A site that mixes charged side chains with small, exposed nonpolar ones poses an awkward chemical problem. Polar groups need partners to replace the water they lose on binding, while short side chains offer little to grip. The target here, a DUF6514 family protein from an uncultured Oscillibacter species (possibly a single domain of it), presented such a surface across its strands and the neighboring loops and helices.

Target sequence: MKEKLIASLQIACEPGLPLSLRYYLLEEVRGSGALYGIKVVEETTRAAAVAPGVTRNRQYASELIARLAGEGVTPAGLADVLAGLL

Starting antibody Fv: VH: QVQLQESGPGLVKPSETLSLTCTVSGGSISSGYWSWIRQPPGKGLEWIGYIYSDGITNYNPSLKSRVTISVDTAKNQFSLNLNSVTAADTAVYYCARDKSSENFGLLYPGGMDVWGQGTPVTVSS VL: DIVMTQSPLSLPVTPGEPASMSCRSSQSLLHYNGVNLLDWYLQKPGQSPQLLIYLASKRASGVSDRFSGSGSGTNFTLKISRVEAEDVGVYYCMQSSGRTDTFGPGTKVDIK

The two are predicted to dock like this:
């Protein structure tokens, strides 16, 4: 399993500490190909969510991750957002 | 089952670099957060910093200008370099694993659940 | 920087009695998702620290149910329902919510 940082985002939160998010592309090689997943980490607390094996299309996964980052999707929101994309 | 062991010199001269290595056995360093902590004689615990297995680090602001933490996944080790040491850096140095725990479908750090035995380091001329 | 304080700094106990100690932070440790980012550790004499409680109230694996953590925001409590001689040592709280980890000064638990 390889992780590649795709995006980082810092959101000001009031009151309290800023919300720092990191968005990773996950790559798992399986036999004849790769499966791509998503990991979102909230850096201050280190809370994380992982969605493994979302697609075999690396470009689609990278673009999806960039869109999630643009919307500020948190670890807690990842599963719901991905389910809504069906 | 996971065990951590610190190694390195027990005596370091002022102005030199303190270098320590933590060897992980019974588990893999390829995921999670790995920390260095120190304890001066007769005093409390001081967090130095951590490294995530992908190489991302965070350091104690009071030490940040002198600290480097690195990971070597092939050797299953992570290391501490502390530059320009003084007598104030005399302490027992610990390495620790920060365990991830699931709560409500999320992974959180579950605290430092495995610690090394500690290695005493003296800074003296 | 988040400042951690603990009280009392010294807590004499008798085996079989309950014990209670406090930890306080200068900033809220409550994450926006309802989780408090506070841990408790015990350092027995001559030993490395060991994790007791994480996320304010969760017991670490293998930790006796005599230990319980509670609190939210800036005030936290560790309780031992029935002290045993093995519980002697220094108890540290630690915050992990502010980019850095910060230990409190410790509560030393000793037999009277």
């Amino acid at each position: 399993m390889k992780e590649k940082l795709i995006a980082s985002l810092q959101i000001a939160c009031e009151p309290g500490l800023p919300l720092s998010l990191r968005y990773y592309l996950l790559e798992e090689v399986r036999g004849s190909g790769a499966l791509y997943g998503i990991k979102v980490v909230e850096e201050t607390t280190r809370a994380a969510a992982v969605a493994p094996g979302v697609t075999r299309n690396r470009q689609y996964a990278s673009e999806l991750i960039a869109r999630l980052a643009g919307e500020g999707v948190t670890p807690a929101g990842l599963a719901d957002v991905l389910a809504g994309l069906l | 089952q996971v065990q951590l062991q610190e190694s390195g010199p027990g005596l370091v001269k002022p102005s030199e670099t303190l270098s320590l290595t933590c060897t992980v056995s019974g588990g893999s360093i390829s995921s999670g957060y790995w920390s260095w902590i120190r304890q001066p004689p007769g005093k409390g615990l001081e967090w130095i910093g951590y490294i995530y297995s992908d190489g991302i680090t965070n350091y104690n602001p009071s030490l940040k200008s002198r600290v480097t933490i690195s990971v070597d996944t092939a050797k299953n080790q992570f290391s501490l370099n502390l530059n320009s040491v003084t007598a104030a850096d005399t302490a027992v140095y610990y390495c620790a694993r920060d365990k991830s725990s699931e709560n409500f479908g999320l992974l959180y750090p579950g605290g430092m659940d495995v610690w090394g035995q500690g290695t005493p380091v003296t800074v003296s001329s | 920087d988040i400042v951690m304080t603990q009280s009392p700094l010294s807590l004499p106990v008798t085996p079989g009695e309950p014990a209670s100690m406090s930890c306080r932070s200068s900033q809220s440790l409550l994450h926006y998702n309802g989780v408090n980012l506070l841990d408790w550790y015990l350092q027995k004499p001559g030993q490395s620290p060991q994790l007791l409680i994480y996320l304010a109230s969760k017991r670490a694996s293998g930790v006796s149910d005599r230990f319980s953590g509670s609190g939210s925001g800036t005030n936290f409590t560790l309780k031992i329902s029935r002290v045993e001689a093995e519980d002697v040592g220094v108890y540290y709280c630690m915050q992990s919510s502010g980019r850095t980890d910060t230990f409190g000064p410790g509560t030393k638990v000793d037999i009277k």

Residues are numbered sequentially along each chain. Every structure and every effect on binding described here was computed, not measured. Each mutant was built from, and compared with, the parent sequence, meaning the best design up to that point.

With light-chain R99K, the binder was expected to bind about as tightly. The arginine, in CDR-L3, had formed a hydrogen bond to target S20 and a salt bridge with target E43, whereas lysine only grazed target T44. Those polar contacts thus seemed dispensable, at least with the positive charge preserved. The parent sequence stayed as it was.

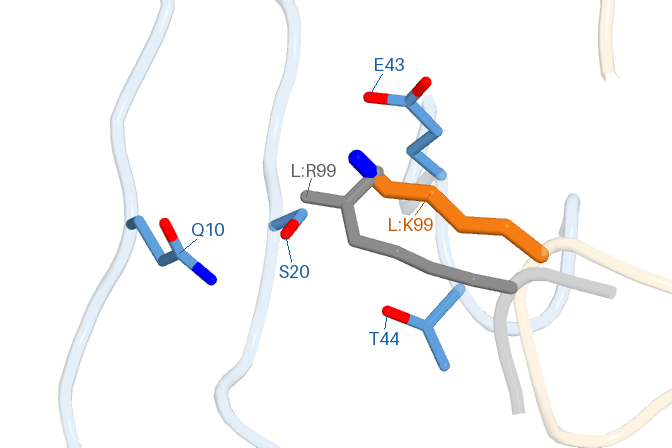
Light-chain R99K near target S20, E43 and T44, with the old side chain gray, the new one orange and target residues blue. Here and below, any dashes link polar atoms that lie close in one sampled model; a bond that most other predictions lack is treated as absent in the text.

Introducing light-chain H31E and R99H together brought a steep decline in predicted binding. H31, in CDR-L1, had rested against target T45 and hydrogen-bonded to it and to target E42. The mutant could not be placed reliably on the target and was discarded. Adding negative charge and removing positive charge near target E42 and E43 may have been repulsive, but the two changes were not separated.

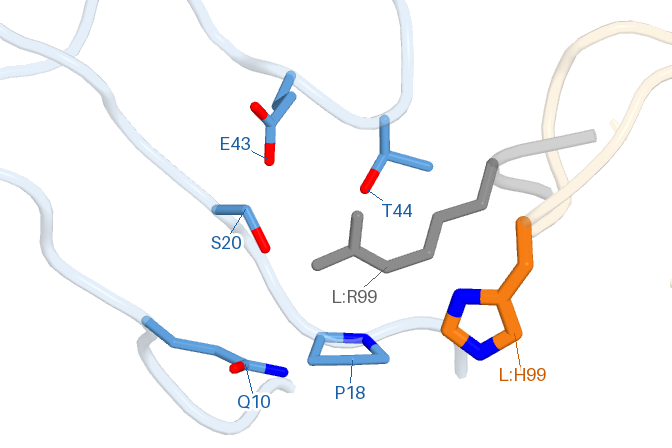
Light-chain R99H, laid onto the parent's pose, near target S20, E43 and T44.

The computed consequence of heavy-chain P109Y for complex formation was negligible. The CDR-H3 proline had lain against target T45 and R46, and tyrosine made only glancing contact with target T45 and A47. The larger ring was accommodated without apparent benefit, so proline stayed.

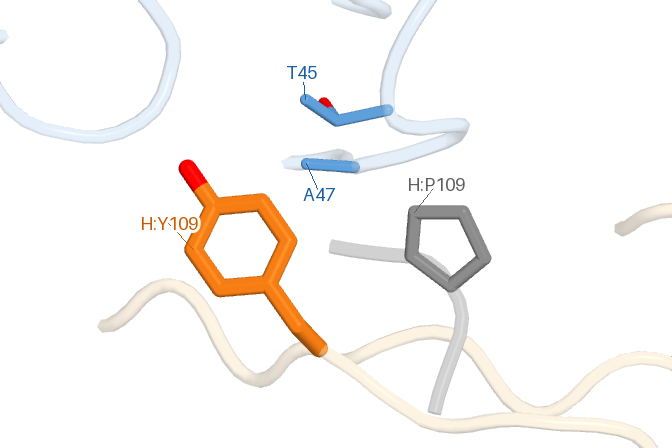
Heavy-chain P109Y beside target T45 and A47, with the old binder laid onto the new pose.

With heavy-chain S53H, the binder was expected to bind more tightly. This CDR-H2 serine had made no lasting contact, but histidine reached target E3 and formed a hydrogen bond. A longer donor beside a carboxylate plausibly explained the gain, which came even though heavy-chain P109 lost its contact with target T45. This mutant became the parent sequence.

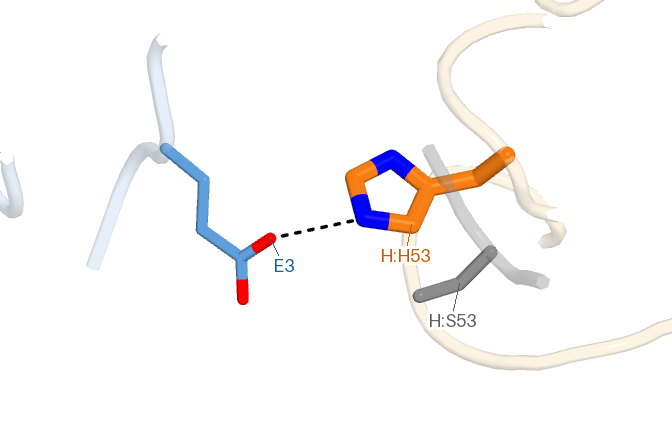
Heavy-chain S53H beside target E3.

Introducing light-chain L37G caused a sharp drop in predicted binding. The CDR-L1 leucine had covered target T45, and without it no dependable complex emerged. Glycine removes the side chain and loosens the backbone, so it may have cost both nonpolar contact and loop shape. Leucine was retained.

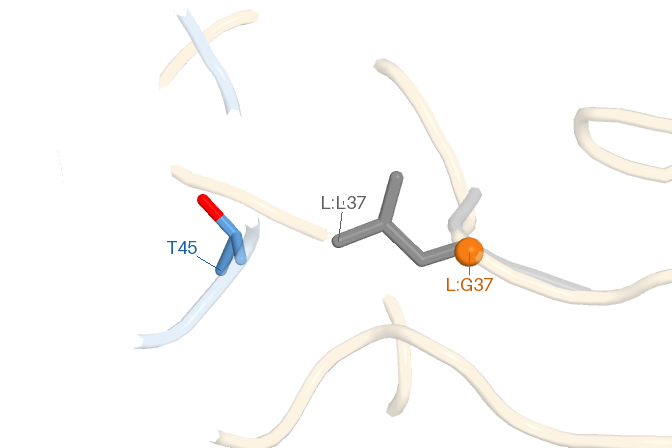
Light-chain L37G, laid onto the parent's pose, beside target T45.

For heavy-chain Y52L with light-chain L37A, the modelled consequence was a large loss. In CDR-H2, Y52 had hydrogen-bonded to target E3 and K39 while leaning on target Y24. Leucine has neither the hydroxyl nor the flat ring for that job, and alanine shortened the side chain over target T45. Either change could have left the binding mode as uncertain as it was, and neither was kept.

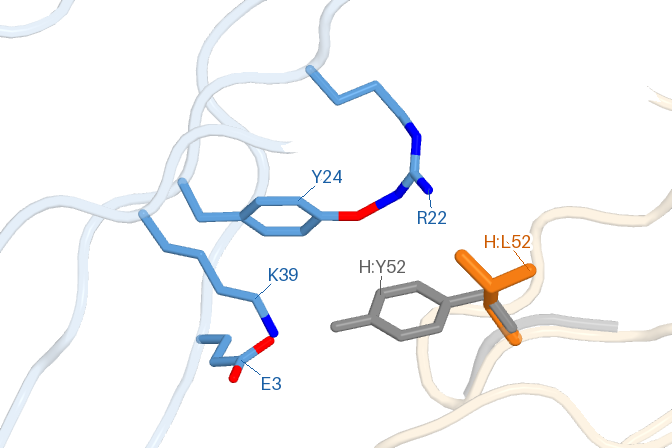
Heavy-chain Y52L among target E3, R22, Y24 and K39.

With heavy-chain I56G and light-chain H31Q, the binder was expected to bind far less tightly. I56, in CDR-H2, had lain against target R22, and H31 had met target E42 and T45. Glycine offered nothing to cover the arginine, while glutamine replaced a compact ring with a flexible amide. The mutant had no convincing placement and was dropped, with the blame undivided.

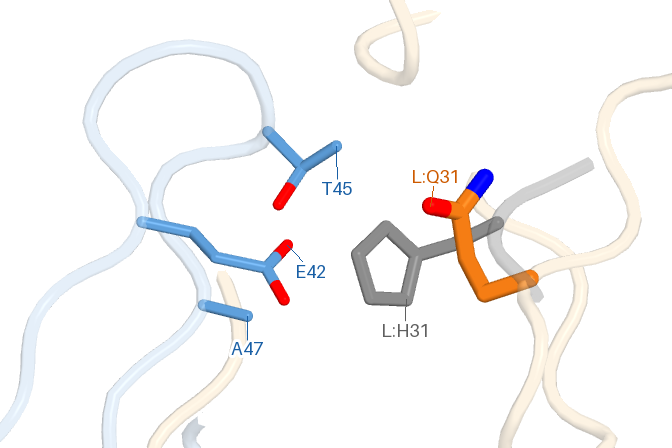
Light-chain H31Q near target E42, T45 and A47.

Introducing heavy-chain P109I with light-chain S97M led to a severe decline in predicted binding. P109 had touched target R46, and S97, in CDR-L3, had skimmed target T44 and T45. Altered loop shape or crowding by methionine might have been responsible, but there was no trustworthy structure to consult. The parent sequence was unchanged.

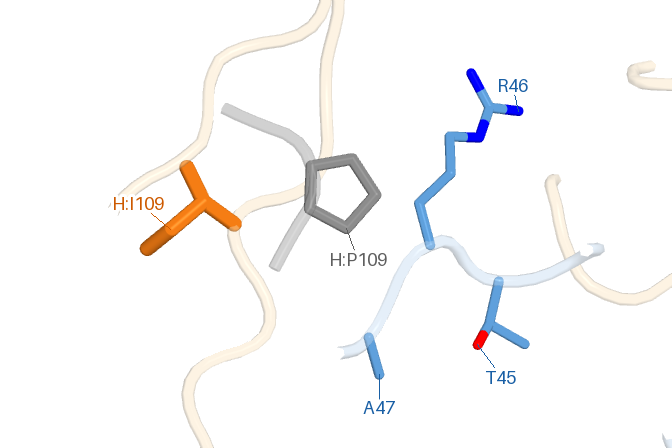
Heavy-chain P109I beside target T45, R46 and A47.

The computed consequence of heavy-chain Y33I with light-chain D101Y was a major loss. Y33, in CDR-H1, had hydrogen-bonded to target R22 and lain against target R46, which also formed a salt bridge with D101 of CDR-L3. Removing both an aromatic neighbor and a countercharge probably left R46 poorly accommodated. The complex was ill-defined, and the pair was rejected.

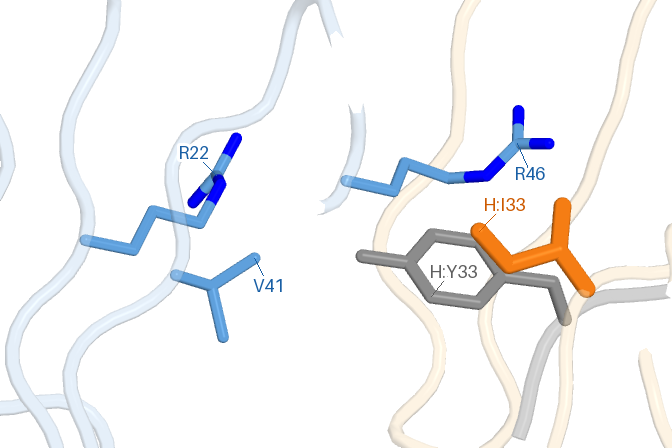
Heavy-chain Y33I near target R22, V41 and R46.

With heavy-chain Y52N, the binder was expected to bind much less tightly. No reliable arrangement replaced the tyrosine's contacts with target E3, K39 and Y24. Asparagine can form hydrogen bonds, but it is shorter and has no ring. Like the earlier leucine mutant, this suggested that the position needed reach, polarity and an aromatic face together. Tyrosine remained.

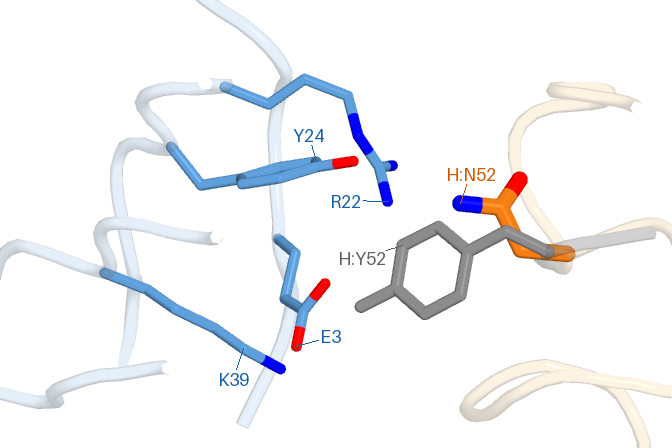
Heavy-chain Y52N, laid onto the parent's pose, among target E3, R22, Y24 and K39.

Introducing heavy-chain Y50H produced a decline in predicted binding. Both residues at this CDR-H2 position sat against target R46, so the contacts alone did not explain it. Tyrosine's larger, electron-rich ring is generally the better partner for a cation, which may have mattered. The change was not adopted.

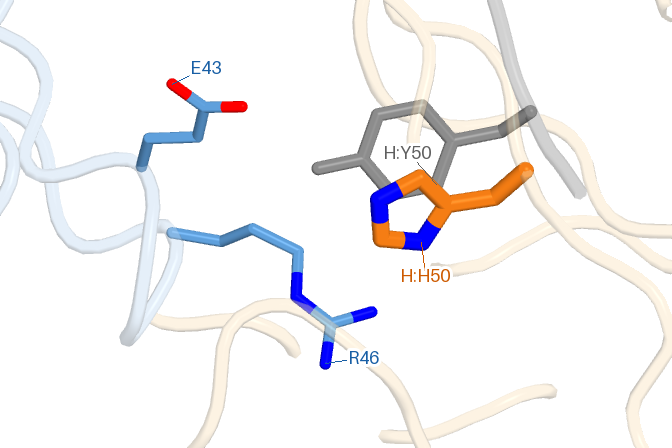
Heavy-chain Y50H near target E43 and R46.

For heavy-chain Y33D with light-chain R99L, the modelled consequence was a heavy loss. In this parent sequence, R99 had hydrogen-bonded to target S20 and the backbone of target P18, and its own backbone had paired with that of target T44. Leucine has no side-chain donors, and aspartate, despite its complementary charge, lacked the ring that Y33 had set against target R46. The mutant found no clear binding mode and was set aside.

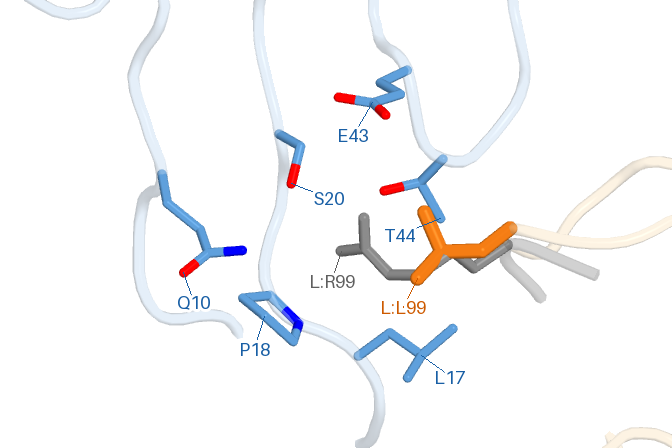
Light-chain R99L near target P18, S20, E43 and T44.

With light-chain N33R, the binder was expected to bind about as tightly. The CDR-L1 asparagine had only brushed target A76, in a helix, while arginine hydrogen-bonded to its backbone. The cost of ordering a long side chain may have offset the new bond. The parent sequence kept its asparagine.

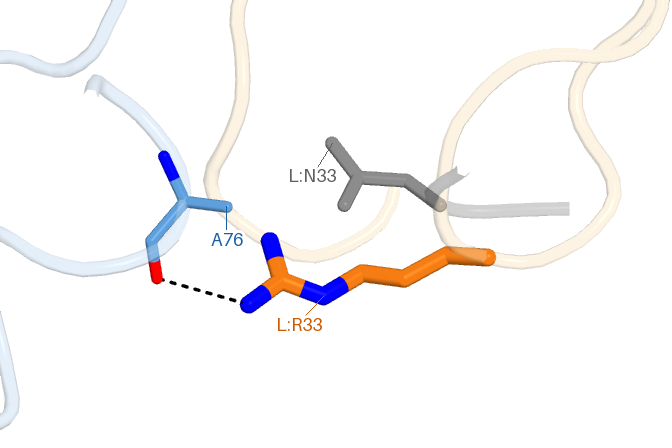
Light-chain N33R beside target A76, with the old binder laid onto the new pose.

Introducing heavy-chain P109Q brought a large decline in predicted binding. Proline's contact with target R46 gave way to an uncertain complex, and the mutant was discarded. Since tyrosine had been tolerated in the starting design, proline's backbone constraint was not a sufficient explanation. A ring may have suited this spot better than a flexible amide.

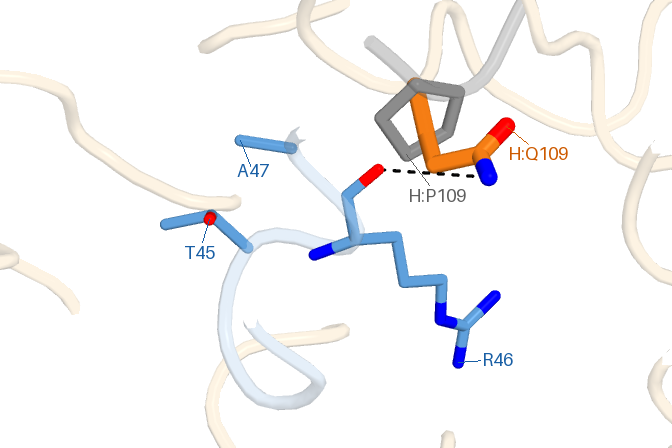
Heavy-chain P109Q beside target T45, R46 and A47.

The computed consequence of heavy-chain Y33R was a large loss. Tyrosine had engaged target R22 and R46, and the mutant had no credible placement. A third positive charge there was probably repulsive, although the feature common to the isoleucine, aspartate and arginine mutants was the missing phenol ring. Y33 was retained.

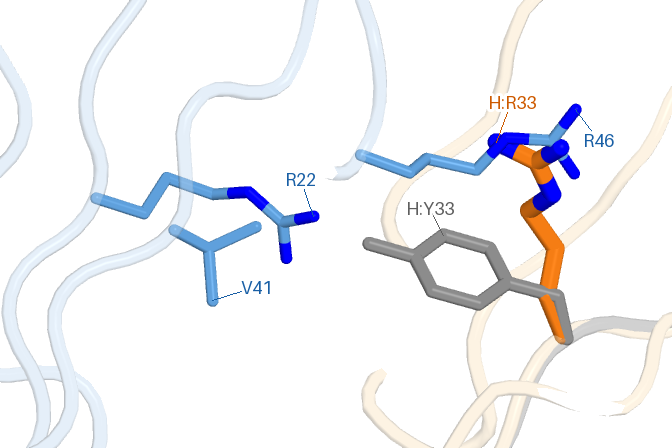
Heavy-chain Y33R, laid onto the parent's pose, near target R22, V41 and R46.

With light-chain R99L alone, the binder was expected to bind less tightly. Leucine settled against target T44, but the hydrogen bonds to target P18, S20 and T44 disappeared. Given the earlier tolerance of lysine, a long, positively charged side chain seemed preferable, and arginine stayed. The loss was milder than when heavy-chain Y33D had accompanied it, implying that the aspartate had done harm of its own.

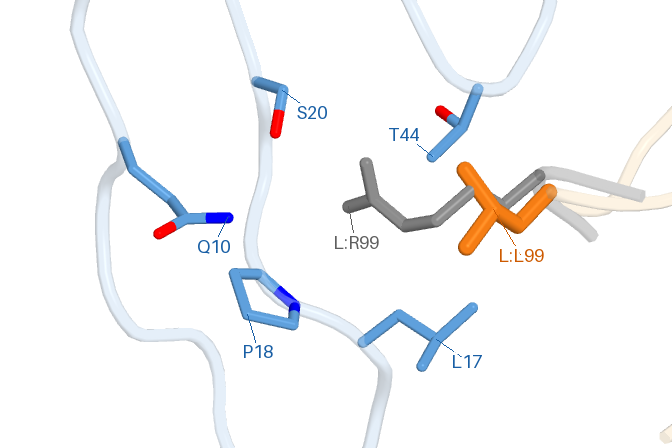
Light-chain R99L near target L17, P18, S20 and T44.

Introducing heavy-chain S100Q with light-chain N33R gave an improvement in predicted binding. In CDR-H3, S100 had made no steady contact, and glutamine just reached target R46. R33 again hydrogen-bonded to the backbone of target A76, and its neighbor, light-chain Y32, gained contact with target A47. Because N33R alone had been neutral, the gain appeared to need S100Q, by itself or in cooperation, though its faint contact hardly explained why. Both changes entered the parent sequence.

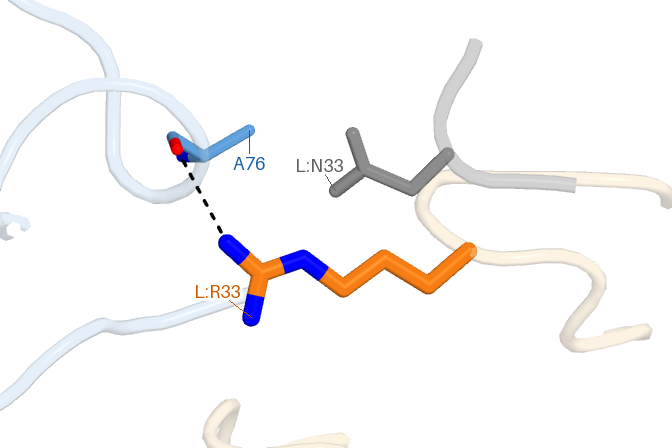
Light-chain N33R beside target A76.

For heavy-chain Y108F with light-chain H31I, the modelled consequence was a gain. In CDR-H3, phenylalanine lay against target A47 just as tyrosine had. Isoleucine kept contact with target T45 while giving up histidine's hydrogen bonds to it and to target E42. Nonpolar side chains may have suited these methyl-bearing residues at a lower cost in displaced water, but neither change was tested alone. Both were carried forward.

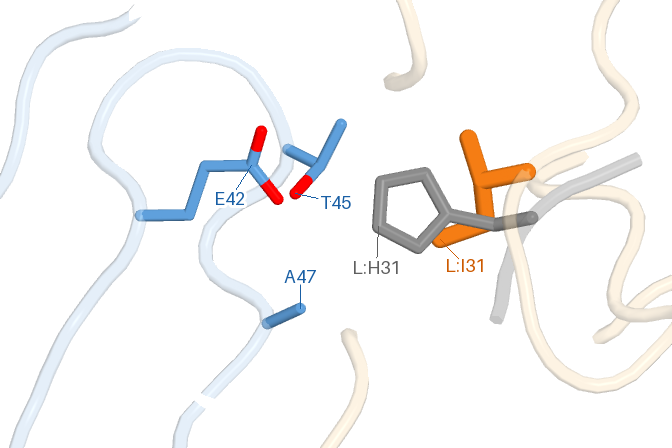
Light-chain H31I near target E42, T45 and A47.

That mutant was the best design overall and was predicted to bind far better than the starting antibody, with a confidently modelled interface. It carried heavy-chain S53H, S100Q and Y108F and light-chain H31I and N33R.

Final sequence: VH: QVQLQESGPGLVKPSETLSLTCTVSGGSISSGYWSWIRQPPGKGLEWIGYIYHDGITNYNPSLKSRVTISVDTAKNQFSLNLNSVTAADTAVYYCARDKQSENFGLLFPGGMDVWGQGTPVTVSS VL: DIVMTQSPLSLPVTPGEPASMSCRSSQSLLIYRGVNLLDWYLQKPGQSPQLLIYLASKRASGVSDRFSGSGSGTNFTLKISRVEAEDVGVYYCMQSSGRTDTFGPGTKVDIK

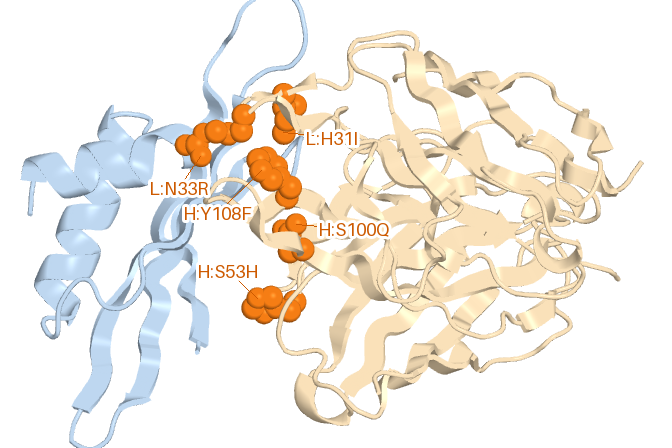
The whole final complex, with the target pale blue, the binder pale orange and side chains that differ from the start as orange spheres.

The predictions favored surrounding target R46 with aromatic rings, heavy-chain Y33 and Y50, and with carboxylates, heavy-chain D98 and light-chain D101. Around target E3, Y24 and K39, they favored tyrosine at heavy-chain 52 and a donor such as histidine at heavy-chain 53. Heavy-chain D54 hydrogen-bonded to target Y24, and heavy-chain I56 covered target R22.

Along target T45 and A47 to A49, the favored surface was largely nonpolar: light-chain I31 and L37 and heavy-chain L106, L107, F108 and P109, with L107 also pairing its backbone with target A48. Light-chain Y32 supplied a hydrogen bond to target E42, and light-chain R33 reached the backbone of target A76. A basic residue was preferred at light-chain 99, although it made no prominent contact in the final model.

The predictions argued against replacing the heavy-chain tyrosines at 33, 50 and 52, trimming light-chain L37, or placing glutamine at heavy-chain 109. They also cautioned against judging a change by its hydrogen bonds alone, since adding one did not always help and losing some did not always hurt.